# Minibinder design against 7,8-dihydroneopterin aldolase

The target is 7,8-dihydroneopterin aldolase, a folate biosynthesis enzyme, from Verrucomicrobiaceae. The site centres on a short, glutamate-rich helix and the nonpolar loop that leads from it into a strand.

Target sequence: MESLHQIEIRRLKVSCHIGVPEEERALPQQLRVTVKLTSATPFEAMGDEISRTLDYAALASAIQDLSSARPRRLIETLAADVADLVLESPVVKSVEVTVEKHILPDTECVAVHLRRGR

Starting binder, 68 residues: SNSDEFEVATRRISREEFERRAEGLEYRRYGPYQVYINRDERGRVAWNVYYNEEDGEYYLAVLRYIER

Predicted structure:
């Protein structure tokens, strides 16, 4: 009966001034942000109309702007800020945010995951 | 925040401006970013210019520290 209608922006490149040490935070770093959201509107109810779905290009751009808009110490803070931004859209029922940062030499990344619902 | 935080303004610059500003500066690499650092007299990053290997563009980032 219940279908999940999800849209994913996968591993979006963002430029951030981030890190606990001031020296690190003072310089640009590339992180990756994944957003997986559940649409409150079923796909079949969108009538093939762009106005009936999330403008994911605009959202991706807004996430990039948000990421660079201010320095942050923690990637958890960025994840929370992204989730808040995504949930501003009434079509979004819930969101999962992943922020990846290459912090350690012996791993692909350290990642934080946040799930938040309406 | 009202600590020793800063604001950052970043804009795209020409290759010529990048080369001029980067001359003689401290260099660090952060992933796809080749970063050249200008420090103030207190040793803090005042601004940097960087090349992004992924988009092929050059940038200037200027820091404005917020007094506490």
């Amino acid at each position: 009966m219940e279908s999940l209608h999800q849209i994913e922006i996968r591993r979006l490149k963002v430029s951030c001034h981030i890190g606990v040490p001031e020296e690190e935070r003072a310089l640009p770093q590339q992180l990756r942000v994944t957003v997986k959201l559940t649409s409150a509107t079923p796909f079949e109810a969108m009538g093939d109309e762009i106005s009936r779905t999330l403008d994911y290009a605009a959202l991706a751009s807004a996430i990039q702007d948000l990421s660079s808009a201010r320095p942050r110490r923690l990637i958890e803070t960025l994840a929370a800020d992204v989730a808040d931004l995504v949930l501003e859209s009434p079509v979004v029922k819930s969101v999962e945010v992943t922020v990846e940062k290459h912090i350690l030499p012996d791993t692909e990344c350290v990642a934080v995951h946040l799930r938040r619902g309406r | 925040s009202n600590s020793d935080e800063f604001e950052v303004a970043t804009r795209r610059i020409s290759r010529e401006e990048f080369e001029r500003r980067a001359e003689g500066l401290e260099y660090r690499r952060y992933g796809p970013y080749q970063v050249y650092i200008n420090r103030d007299e207190r040793g803090r990053v005042a601004w940097n210019v960087y090349y992004n290997e992924e988009d092929g563009e050059y940038y200037l980032a200027v820091l404005r520290y917020i007094e506490r």

None of these binders has been made or assayed, and all structures and binding effects are predictions.

In the starting model, the binder lays a five-stranded sheet against the target's helix (E22 to A26), loop (L27 and P28) and strand (Q29 and Q30). Binder Y30, I37, V45 and N48 surround target L27, while binder Y33, V35 and Y50 meet target P28. Binder R28 and R39 form salt bridges with target E23, and the first strand reaches target H17, R25, A26 and P71.

Each candidate is built on the template, meaning the best design so far, and compared with it. Replacements are always in the binder.

1. V8P/Y27F raises predicted affinity and becomes the template. In the first strand, V8 rests against target H17 and P71, whereas P8 meets target A26. The binder shifts: Y30 gains a hydrogen bond to target E23, F6 trades target P71 for E22, and E5 loses its salt bridge to target R73. Position 27, in the second strand, makes no lasting contact as either residue. A closer fit to the helix may explain the gain, but the two replacements are not tested separately.

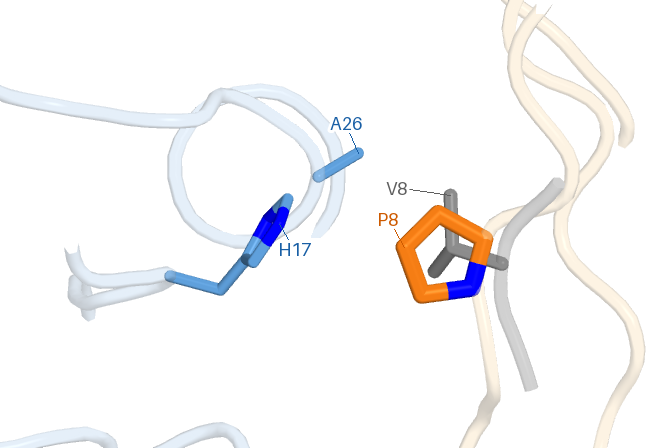
V8P near target H17 and A26, with the old binder laid onto the new pose, the old side chain in gray, the new one in orange and target residues in blue. These views use one predicted model apiece and draw its polar contacts as dashes; a bond that most other predictions lack is treated as absent in the text.

2. With I37N/E54S, the modelled interface deteriorates sharply. In the template, I37 on the third strand lies against target E23, and the loop residue E54 only grazes target Q30. The candidate cannot be placed reliably, so its contacts are unknown. Putting a polar amide at a nonpolar packing position is a plausible cause, although the serine may contribute.

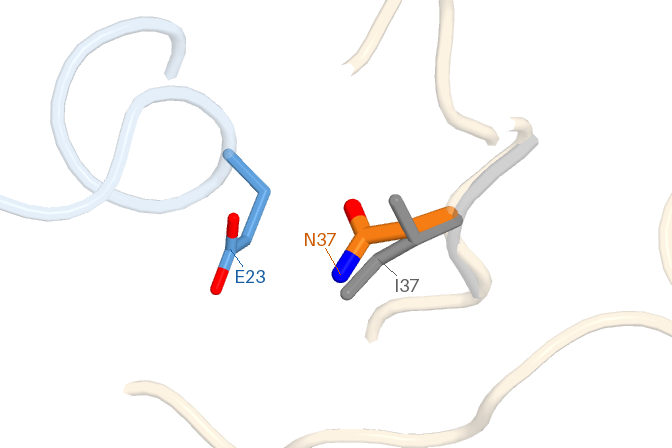
I37N beside target E23, with the candidate laid onto the template's pose.

3. Predicted affinity falls with P8L/Y33S. Leucine at position 8 keeps the contact with target A26, though F6 loses its own. On the third strand, Y33 spans target L27, P28 and Q29 and hydrogen bonds to the P28 backbone, while serine hardly reaches L27. The missing ring and hydrogen bond are the likelier cause, but the pair leaves that unproven.

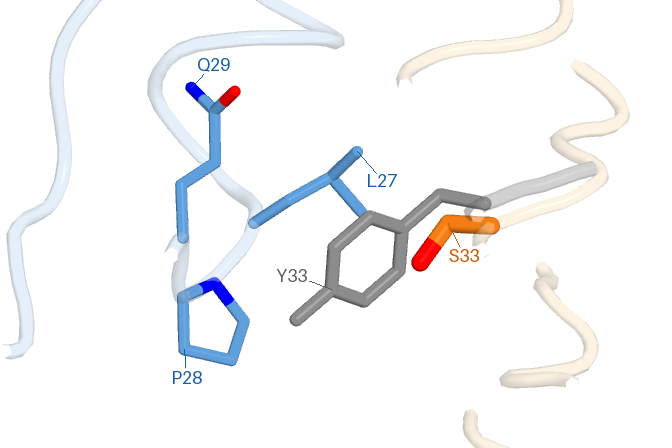
Y33S with target L27, P28 and Q29.

4. V35A brings a large fall in predicted affinity. V35, in the third strand, sits against target L27, and alanine has no stable contact. Nearby Y33 also stops packing against target P28. New contacts from P8 to target H17 and from T10 to target P28 do not compensate. The branched valine probably fills space that helps seat the sheet on the target's loop.

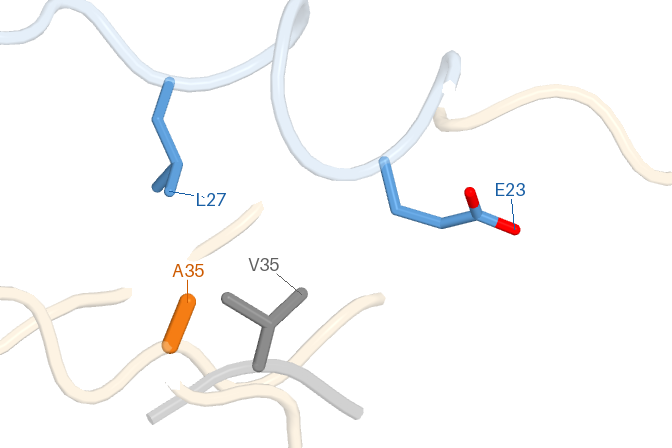
V35A with target E23 and L27.

5. For Y30F/R39Q, the modelled interface deteriorates greatly. Y30, in the second strand, hydrogen bonds to target E23, and R39, in the third, forms a salt bridge with the same glutamate. Phenylalanine keeps contact with target E24 and L27 but lacks the hydroxyl, and the neutral glutamine finds no steady partner. The binder shifts, returning its first strand to target H17 and P71. Losing both polar links to target E23 likely explains the result, though their shares are unknown.

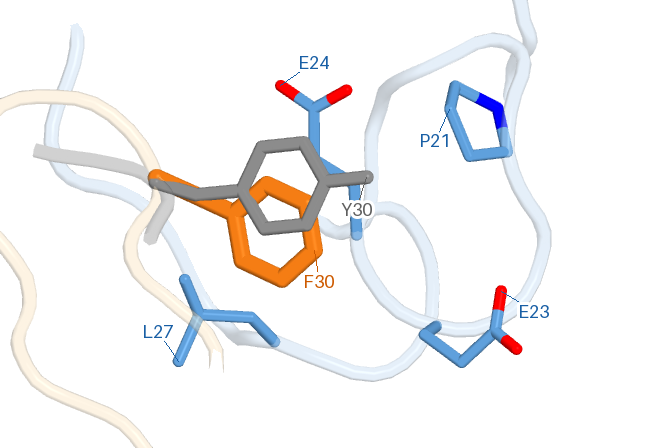
Y30F with target P21, E23, E24 and L27.

6. Y50R lowers predicted affinity. This fourth-strand position contacts target L27 with either side chain, and arginine adds a hydrogen bond to the backbone of target P28. However, Y33 moves its own backbone bond from target P28 to Q30, and both Y30 and Y33 leave target L27. Arginine seems to compete with Y33, gaining a bond at the expense of its neighbours' packing.

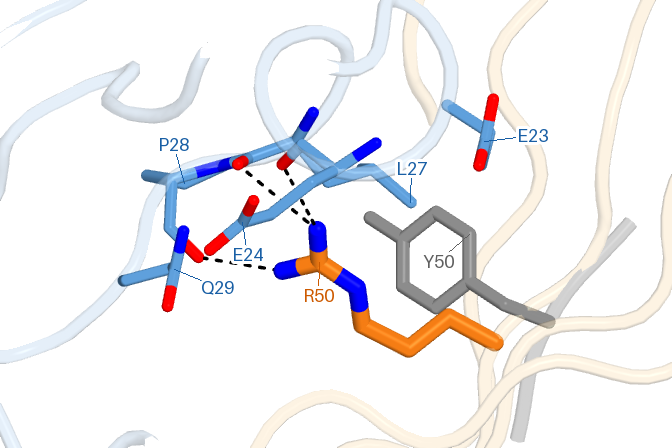
Y50R with target E23, E24, L27, P28 and Q29.

7. Predicted affinity falls steeply with Y33E/Y50F. Glutamate at position 33 still touches target L27 but gives up P28, Q29 and the backbone hydrogen bond, which a charged carboxylate cannot donate. F50 keeps target L27 and adds P28. The contacts therefore point to position 33 as the larger problem, without establishing that F50 is harmless.

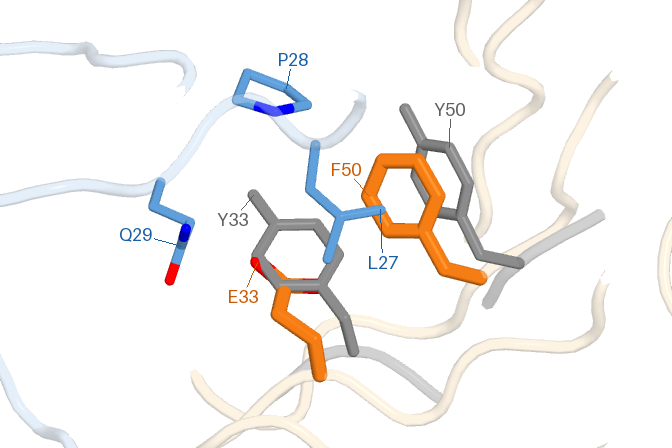
Y33E/Y50F with target L27, P28 and Q29.

8. With V45Y, the modelled interface deteriorates. V45 lies in a loop, nestles against target E22 and E23, and hydrogen bonds to E22 through its own backbone. Tyrosine extends to target A26, but the backbone bond disappears and F6 parts from target E22 and R25. The bulky ring may keep the loop from settling where that bond can form.

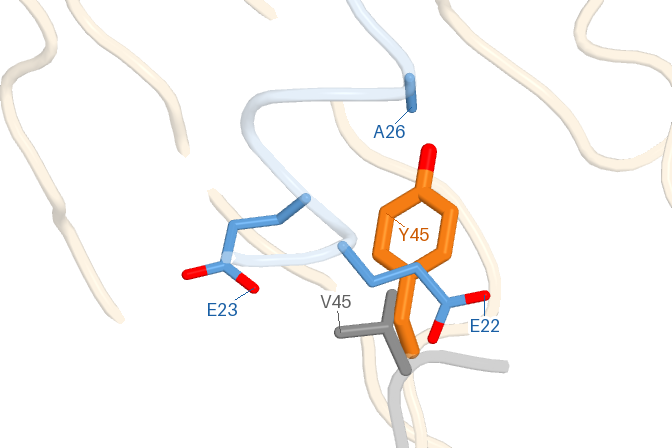
V45Y with target E22, E23 and A26.

9. R44A makes predicted affinity fall sharply. This loop arginine only brushes target E22, yet the alanine candidate has no dependable binding pose. The contacts do not explain so large an effect. R44 might supply longer-range attraction to the acidic helix or support the shape of its own loop.

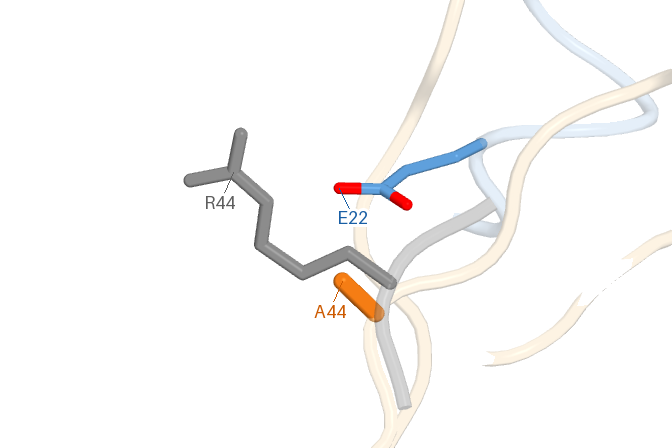
R44A near target E22, with the candidate laid onto the template's pose.

10. The modelled interface deteriorates severely with Y33E/Y50L. The template's two tyrosines both lie against target L27, and Y33 also holds target P28 and Q29. The candidate's placement is too uncertain to give new contacts. Candidate 7 shares E33 and retains a pose, which suggests that an aromatic ring at position 50 supports this patch better than leucine does.

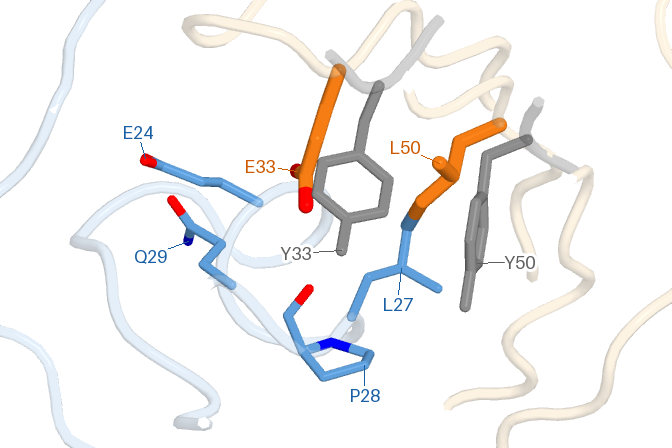
Y33E/Y50L with target E24, L27, P28 and Q29.

11. N48L improves the modelled interface and joins V8P/Y27F in the template. On the fourth strand, asparagine makes only glancing contact with target E23 and A26, whereas leucine packs against E23. A glutamate has nonpolar methylene groups beneath its charged tip, and leucine plausibly covers these while leaving the carboxylate to its polar partners.

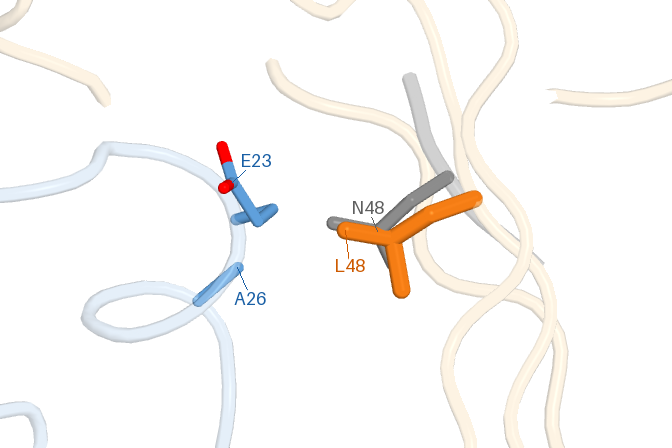
N48L with target E23 and A26.

12. I37H/V45Y causes a large drop in predicted affinity. Histidine at position 37 contacts target E23, as isoleucine does. Tyrosine at position 45 also keeps target E23 but loses both the packing and the backbone bond to target E22. That loss echoes candidate 8 and probably contributes, and the more polar histidine may add a cost of its own.

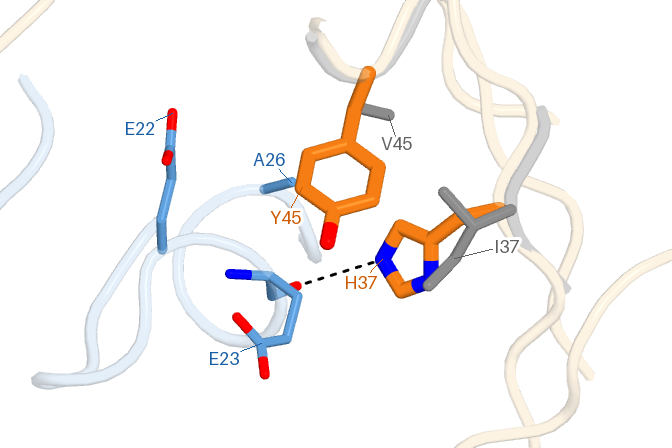
I37H/V45Y with target E22, E23 and A26, the old binder laid onto the new pose.

13. Predicted affinity falls with F6M. The first-strand phenylalanine lies across target E22, R25 and A26, and methionine retains only R25. Both are hydrophobic, so the difference is probably shape: a broad, rigid ring covers this face of the helix better than a narrow, flexible chain.

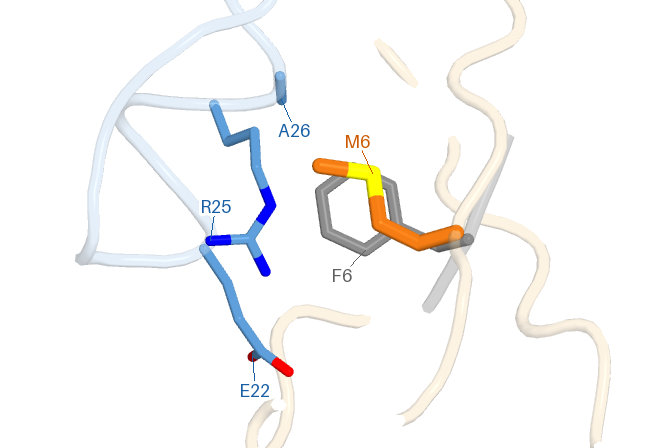
F6M with target E22, R25 and A26.

14. With Y33V, the modelled interface deteriorates. Valine keeps target L27 but loses P28, Q29 and the hydrogen bond to the P28 backbone. This single replacement isolates the contribution of Y33. Together with the serine and glutamate candidates, it suggests that the position needs tyrosine's combination of reach, flat surface and hydrogen bond donor.

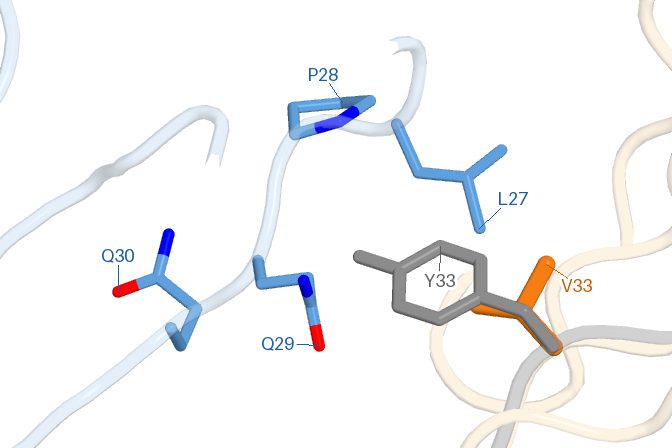
Y33V with target L27, P28, Q29 and Q30.

15. V45Y, now alone on the template carrying L48, lowers predicted affinity greatly. Tyrosine preserves packing against target E22 and E23, but the backbone bond to E22 is again absent. All the Y45 candidates share this loss, making it a likely cause. The contacts do not show why the penalty exceeds that in candidate 8.

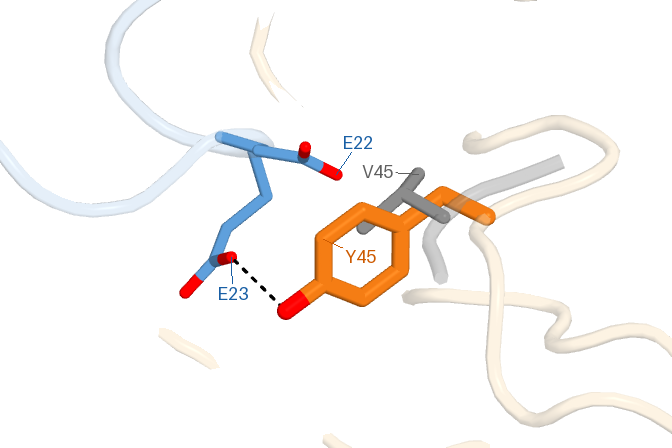
V45Y with target E22 and E23.

16. With Y65R, predicted affinity rises, and the replacement is kept. On the fifth strand, Y65 lies against target E22 and hydrogen bonds to it. Arginine forms a salt bridge instead. Its positively charged group can also donate hydrogen bonds, which probably makes it a better partner for this carboxylate than a neutral hydroxyl.

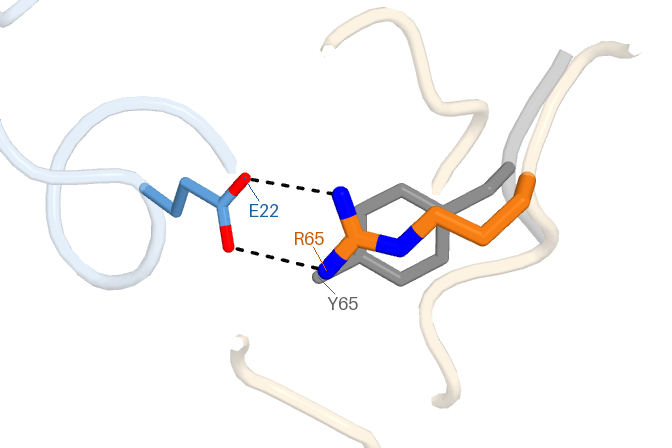
Y65R with target E22.

The best design overall is candidate 16, which carries V8P/Y27F/N48L/Y65R. Its interface is modelled with confidence, and its predicted affinity is far above that of the starting binder.

Final sequence: SNSDEFEPATRRISREEFERRAEGLEFRRYGPYQVYINRDERGRVAWLVYYNEEDGEYYLAVLRRIER

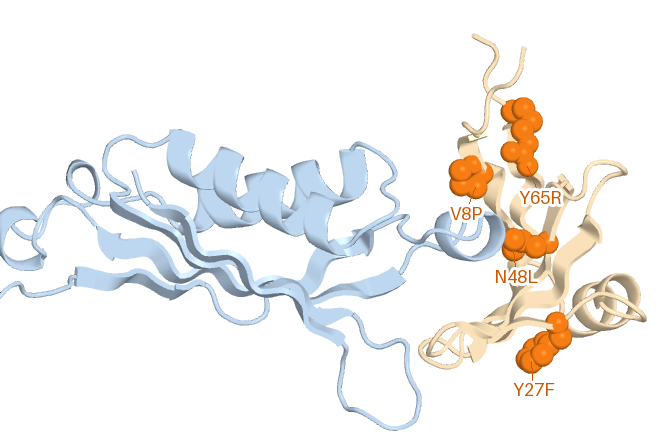
The final complex, with the target in pale blue, the binder in pale orange and side chains that differ from the start as orange spheres.

The predictions favor a binder that meets the target's two helix glutamates, E22 and E23, with both charge and packing. Target E23 takes a salt bridge from R39, a hydrogen bond from Y30 and nonpolar cover from I37 and L48. Target E22 pairs with R65 and with the binder's backbone at position 45, where compact valine is preferred to tyrosine. An aromatic F6 spans the helix, and P8 and L63 meet target A26, although the gain with P8 is seen only alongside F27.

At the target's L27 and P28 loop, the models favor tyrosine at binder position 33, a branched nonpolar residue at 35 and an aromatic ring at 50. They disfavor shrinking positions 33 or 35, putting arginine at 50, crowding position 45 and stripping away the polar partners of target E23. They also favor keeping binder R44, despite how little it touches the target.